Mutations in a minibinder against a MucR family transcriptional regulator

The target was a MucR family transcriptional regulator from Sphingomonadaceae.

Target sequence: MDNQQSDDTLITLTADIVAAHVSNNSVAVNDLPQLIQNVHGALSGLSGAVAVPEAKPEPRVSIRSSIKPDYIVCLEDGKKLKMLKRHLMTHYQMTPDQYRQKWGLSPDYPMVAPNYAEQRRTLAKSIGLGTKRRKTRGK

Starting binder sequence: SNLSPAEREEIARQLMALRMILVGMLERMIRRAANAGDDAKARRLTRAKYKIIRKYNRIIRYFMQ

Predicted starting complex, target first:
Amino acid sequence: MDNQQSDDTLITLTADIVAAHVSNNSVAVNDLPQLIQNVHGALSGLSGAVAVPEAKPEPRVSIRSSIKPDYIVCLEDGKKLKMLKRHLMTHYQMTPDQYRQKWGLSPDYPMVAPNYAEQRRTLAKSIGLGTKRRKTRGK
Amino acid sequence: SNLSPAEREEIARQLMALRMILVGMLERMIRRAANAGDDAKARRLTRAKYKIIRKYNRIIRYFMQ
Repeated sequence: MDNQQSDDTLITLTADIVAAHVSNNSVAVNDLPQLIQNVHGALSGLSGAVAVPEAKPEPRVSIRSSIKPDYIVCLEDGKKLKMLKRHLMTHYQMTPDQYRQKWGLSPDYPMVAPNYAEQRRTLAKSIGLGTKRRKTRGK
Repeated sequence: SNLSPAEREEIARQLMALRMILVGMLERMIRRAANAGDDAKARRLTRAKYKIIRKYNRIIRYFMQ
């Protein structure tokens, strides 16, 4: 077995340890990233103190590919969706801001597919809370 | 050993936040591996991500009952 791919093992062990810790000890939410780093770092030191090359965090180039005119690809599971916010809340109990932070997304990253958002805005104006005098110029 | 309902809810909330943070770390690692063309690593990390999600969901459910 190749030792170079232990990242998945380390993160799995880290996840198990921090879950057990939190199940027995209250930890402030703001301290959770540090707890994870401390446990992961300790485990990394046990598995060989050679500086394991940590790949630097990189922008997700495919993040732009996740936004299509008719759907957004959920980065959590690869599903194509028109409305990402509901999916995140229902399946992951995750707010849009948490999702954006998790994936390194801009604050402007959409939660609704572009064409779908436009259709909803246009429909709301068309059926209007007010009177439509004339149709628009026909675009 | 005996947890109040409020303590159980707080633990579940903390586990949900942990799940979010861990999955975020894993998704960045997966994307980096995929962008580097290391599809085998990306697949291993994807499997670990879903394993962690299932385990955390089970533990969260336990505390929410």

All structures and outcomes described here were computed rather than measured, and real binding may differ.

1. The first round made R31Y in helix 1 of the binder, where the arginine lay against target R60, another positive residue. Predicted binding was unchanged, and the starting design was retained. The binder shifted, its I52 lost contact with target T12, and the tyrosine only grazed target Q101. The like charges had apparently cost little.

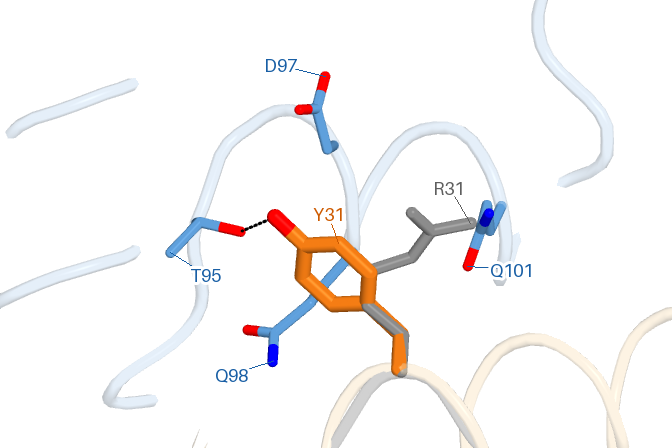
R31Y near target T95, D97, Q98 and Q101, with the old binder overlaid on the new pose (old side chain gray, new orange, target residues blue). Here and below, any dashes link polar atoms that lie close in one sampled model; the text goes by what most predictions agree on, which may be fewer bonds.

2. K51Y replaced a helix 2 lysine that had no stable contact with the target. Predicted affinity increased greatly, and this became the best design so far. The tyrosine packed against target T12 and D16 and hydrogen-bonded to D16. The pose shifted, separating binder I21 from target L32 and binder I52 from target T12. A rigid ring tipped with a hydroxyl probably suited this polar patch better than a flexible lysine.

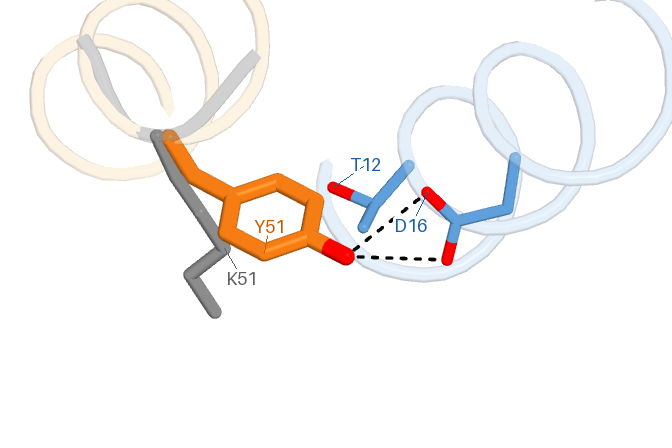
K51Y with target T12 and D16, the old binder overlaid on the new pose.

3. E9A removed a helix 1 glutamate that made no lasting target contact. Predicted affinity stayed level, and the mutation was dropped. Alanine did not engage the target either, suggesting that this position mattered little.

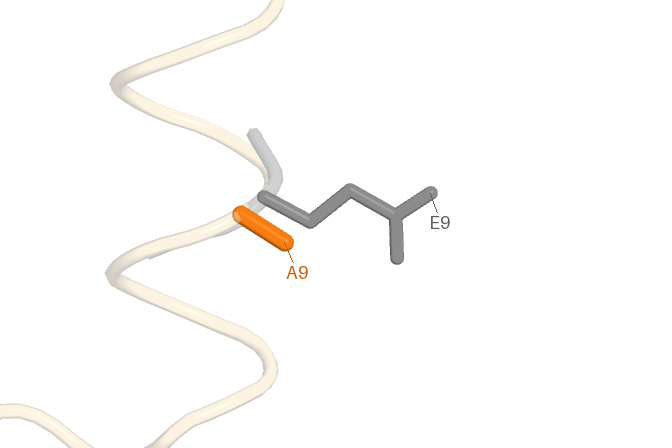
E9A, with no target residue close enough to draw.

4. I59F enlarged a helix 2 residue that had only brushed target A19 and S23. The variant was predicted to bind worse and was set aside. Phenylalanine rested against A19, but binder Q14 lost a hydrogen bond to target S26. The added bulk may have disturbed the neighboring fit.

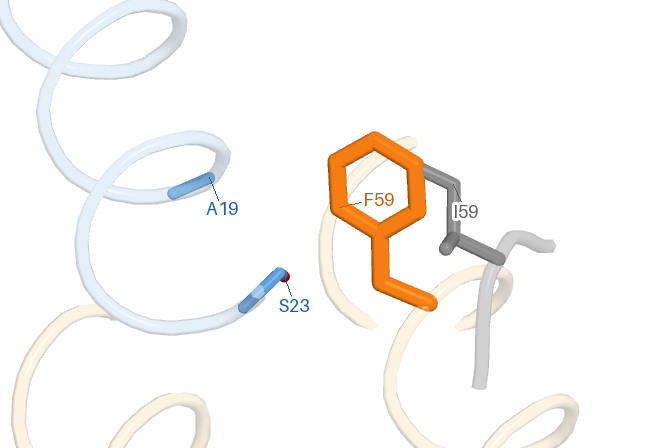
I59F beside target A19 and S23.

5. L22Y changed a helix 1 leucine nestled among target I11, A15 and I36. Predicted binding was sharply reduced, so leucine stayed. The model could not place the variant with confidence. This nonpolar patch probably offered neither room for the ring nor a partner for its hydroxyl.

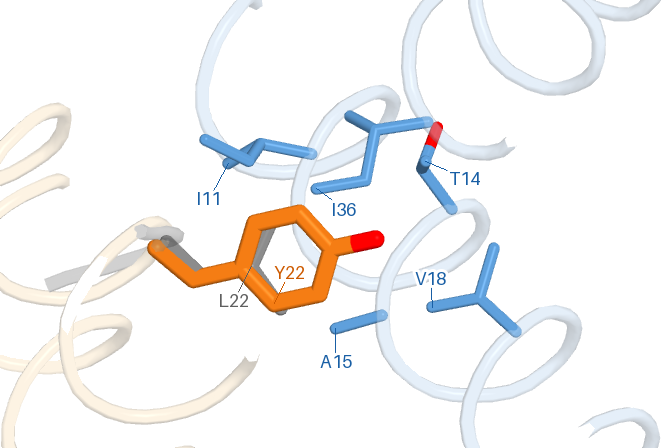
L22Y laid onto the earlier pose, with target I11, T14, A15, V18 and I36.

6. N35D put a negative charge at a helix 1 position with no regular target partner. There was no clear predicted gain or loss, and asparagine was retained. The aspartate also found no partner. Binder A17 and I21 gained contacts with target V29 and L32, respectively, perhaps offsetting those that binder Q14 and L22 lost with target V22 and I11.

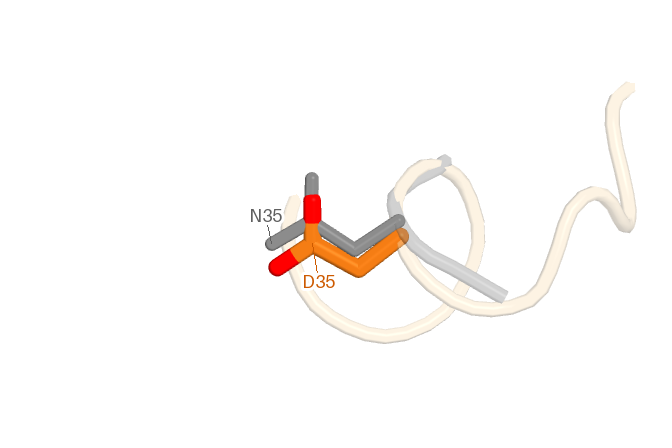
N35D, the old binder overlaid on the new pose, with no target residue nearby.

7. L45N made a polar residue of the helix 2 leucine lying against target D7 and D8. By the model, the variant was far less likely to bind, and it was discarded. No reliable pose emerged. One possible reason is that the amide was costly to shield from water without well-placed hydrogen bonds.

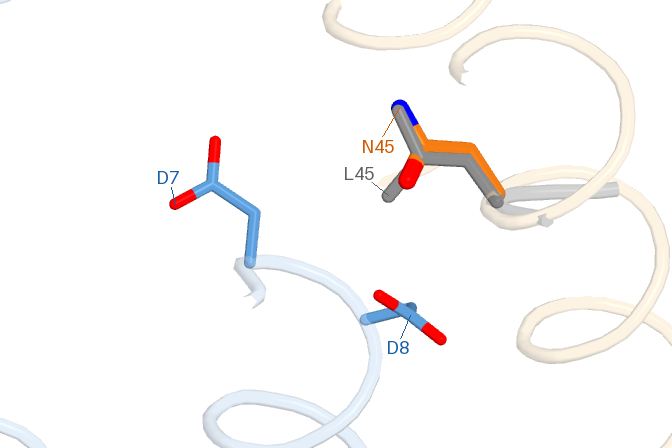
L45N laid onto the earlier pose, with target D7 and D8.

8. K55H replaced the helix 2 lysine that leaned on target D16 and formed a salt bridge with it. Predicted affinity decreased, and lysine was kept. Histidine scarcely reached D16, although binder I11 gained contact with target S23. Being shorter and mostly uncharged, histidine probably could not make up for the salt bridge.

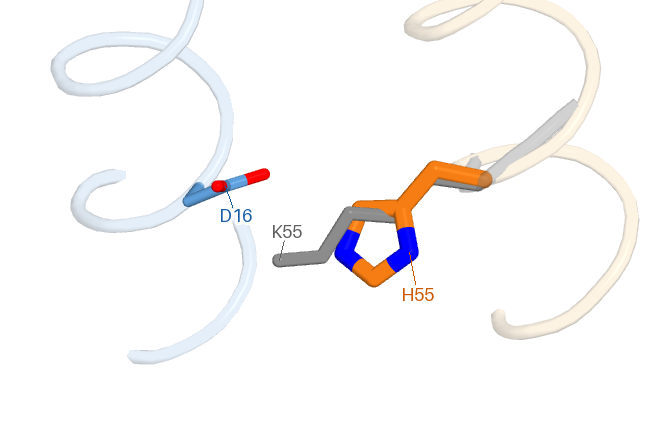
K55H with target D16, the old binder overlaid on the new pose.

9. L18M altered a helix 1 leucine that touched target V18, V22, L32 and I36. The result was a large predicted loss, and the mutation was not kept. The binder's placement became uncertain. Since both residues are hydrophobic, shape was the likelier cause, with the longer methionine perhaps crowding the site.

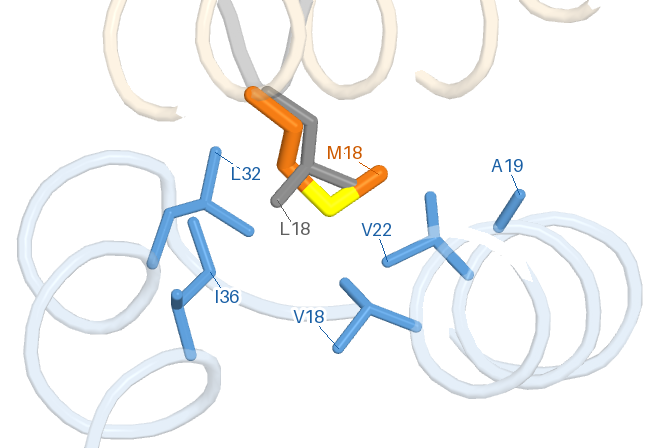
L18M among target V18, A19, V22, L32 and I36.

10. L26A shortened a helix 1 leucine that rested on target I11. Predicted binding improved, and the mutation joined K51Y in the best design so far. Alanine hardly touched target I11, which also lost contact with binder L22 but gained it with binder I52. Binder Y56 added a hydrogen bond to the backbone of target A19. Less bulk on helix 1 may have let helix 2 settle more favorably.

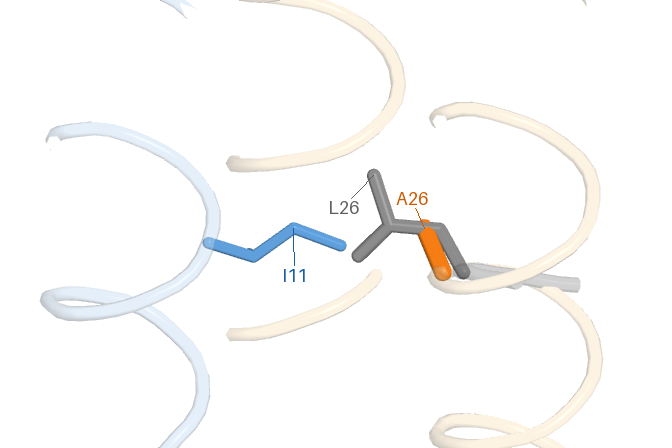
L26A beside target I11.

11. L18Y put an aromatic ring in place of the binder leucine that contacted target V18, V22, L32 and I36. The variant was predicted to bind much worse and was dropped. The model gave no dependable pose. As with methionine, crowding was a plausible cause, here compounded by a hydroxyl in nonpolar surroundings.

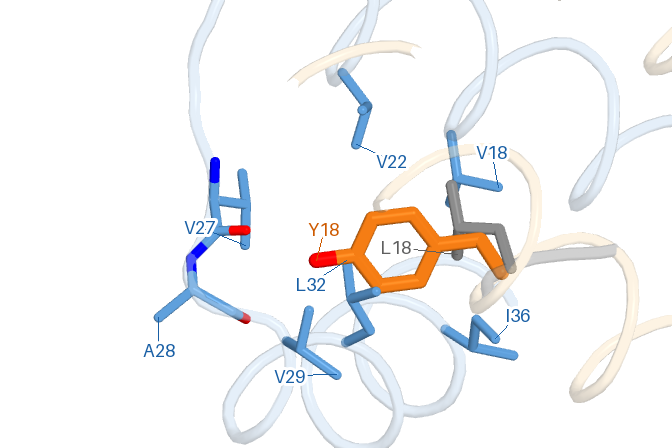
L18Y laid onto the earlier pose, with target V18, V22, V27, A28, V29, L32 and I36.

12. L45A trimmed the binder leucine next to target D7 and D8. Predicted binding was essentially unchanged, and leucine remained. Alanine only skimmed D8, while binder M25 picked up target I11 and binder M29 picked up target D8. Leucine's bulk thus seemed dispensable, pointing to polarity as asparagine's problem, although that variant had lacked L26A.

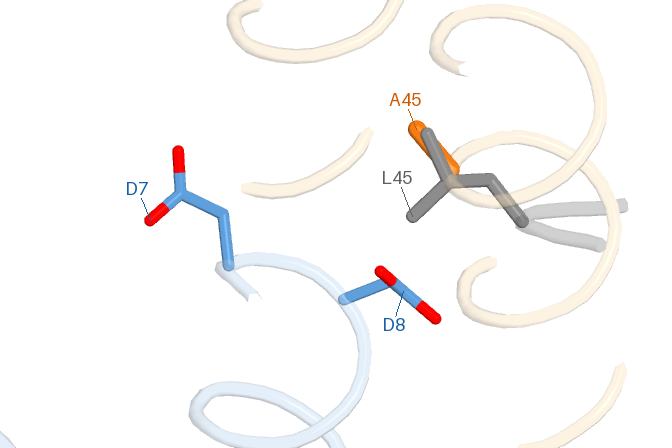
L45A beside target D7 and D8.

13. F63Y added a hydroxyl to the ring that lay on target S23, near the end of helix 2. Predicted affinity held steady, and the mutation was not adopted. Tyrosine kept the S23 contact, its hydroxyl apparently adding little. Binder I21 gained packing with target L32, while binder Q14 lost packing with target V27.

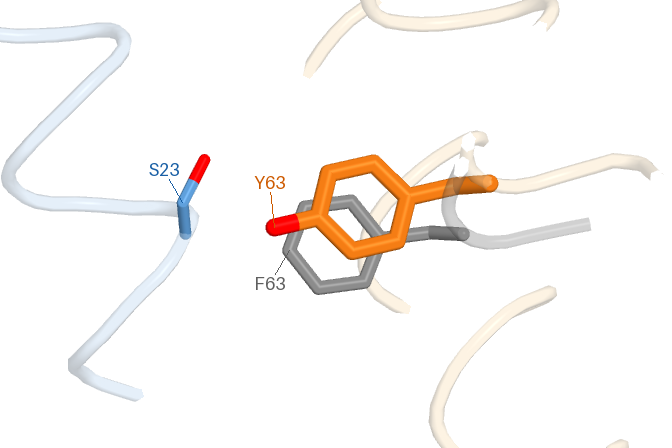
F63Y beside target S23.

14. F63Q exchanged the same ring on target S23 for a flexible amide. The model rated the variant about as likely to bind, and phenylalanine stayed. Glutamine made no persistent target contact, and binder Q14 no longer lay against target S26. The ring's contact therefore seemed to contribute little.

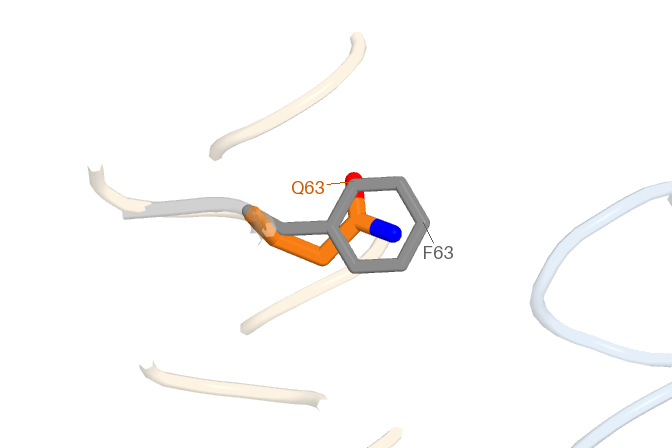
F63Q, the old binder overlaid on the new pose, with no target residue nearby.

15. K55R substituted arginine for the binder lysine paired with target D16. Predicted binding was about the same, so lysine was retained. Arginine preserved the salt bridge without the accompanying packing, and binder Q14 lost its packing against target S26. Together with the histidine result, this suggested that a positive charge within reach of D16 was what mattered.

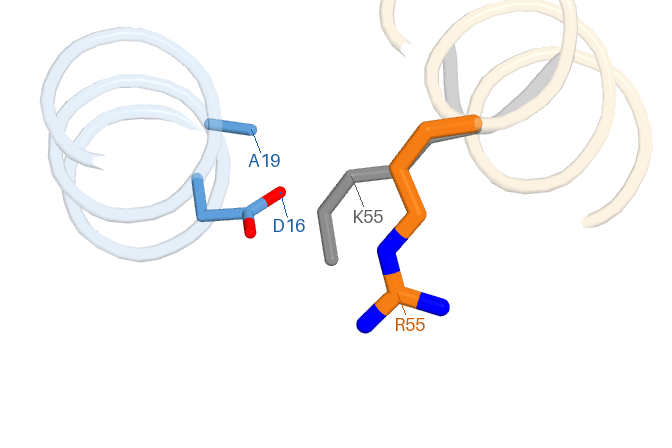
K55R with target D16 and A19.

16. Y56M replaced a helix 2 tyrosine that lay over target A15 and A19 and hydrogen-bonded to their backbone. Predicted affinity decreased steeply, and tyrosine was kept. The variant could not be positioned reliably. Methionine lacks both the flat ring and the hydroxyl, and either omission may have been responsible.

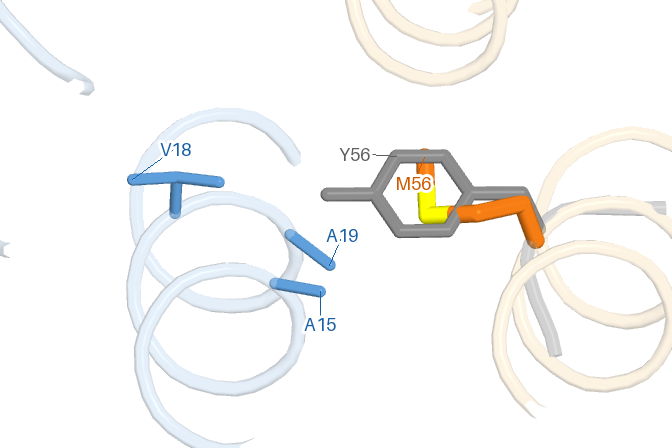
Y56M laid onto the earlier pose, with target A15, V18 and A19.

17. R32K swapped positive residues at a helix 1 position with no sustained target contact. Predicted binding was unchanged, and the mutation was left out. Lysine likewise stayed clear of the target, and binder Q14 lost its packing against target S26 at no evident cost.

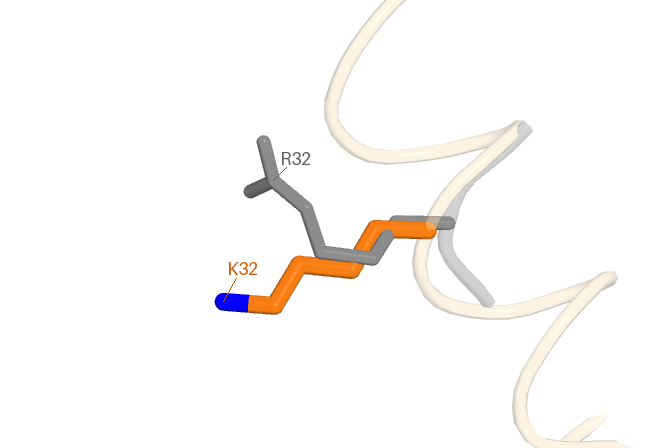
R32K, with no target residue close enough to draw.

18. L18A cut back the binder leucine touching target V18, V22, L32 and I36 to a methyl side chain. This brought a predicted gain and was carried forward. Alanine kept only the L32 contact, but binder A17 now met target V29 and binder I21 met target L32. A small residue probably let this stretch of helix 1 fit more snugly, consistent with the predicted losses for methionine and tyrosine.

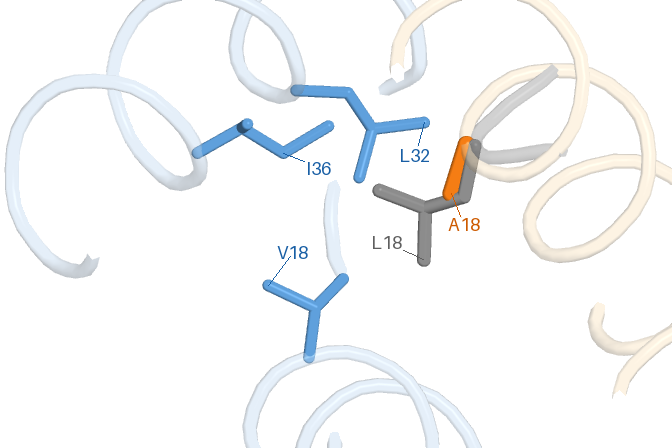
L18A with target V18, L32 and I36, the old binder overlaid on the new pose.

The best design overall carried L18A, L26A and K51Y. It had a confidently modelled interface and was predicted to bind far better than the starting design.

Final binder sequence: SNLSPAEREEIARQLMAARMILVGMAERMIRRAANAGDDAKARRLTRAKYYIIRKYNRIIRYFMQ

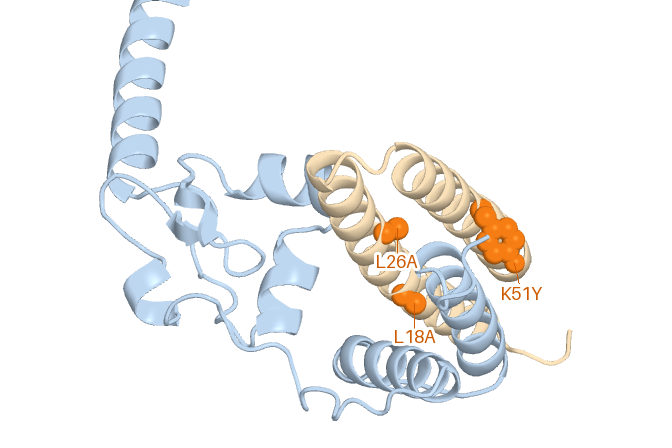
The final complex, with the target pale blue, the binder pale orange and the side chains that differ from the start as orange spheres.

For this target, the predictions favor a binder whose helix 1 is nonpolar at the interface without being too bulky. Binder I21, L22, M25 and M29 covered the hydrophobic surface formed by target I11, A15, L32, P33 and I36, while alanine was preferred to leucine at binder positions 18 and 26.

On helix 2, the predictions favor tyrosine at 51 against target T12 and D16, tyrosine at 56 against target A15 and A19, and lysine or arginine at 55 to pair with D16. Binder K41 and R44 formed salt bridges with target D7 and D8, binder I52 lay on target I11 and A15, and binder Q14 on helix 1 hydrogen-bonded to the backbone of target V27, though none of these was tested by mutation.

Binder positions 9, 31, 32, 35 and 63 tolerated the mutations tried, and position 45 accepted alanine. The predictions disfavor methionine or tyrosine at binder position 18, tyrosine at 22, asparagine at 45, histidine at 55, methionine at 56 and phenylalanine at 59.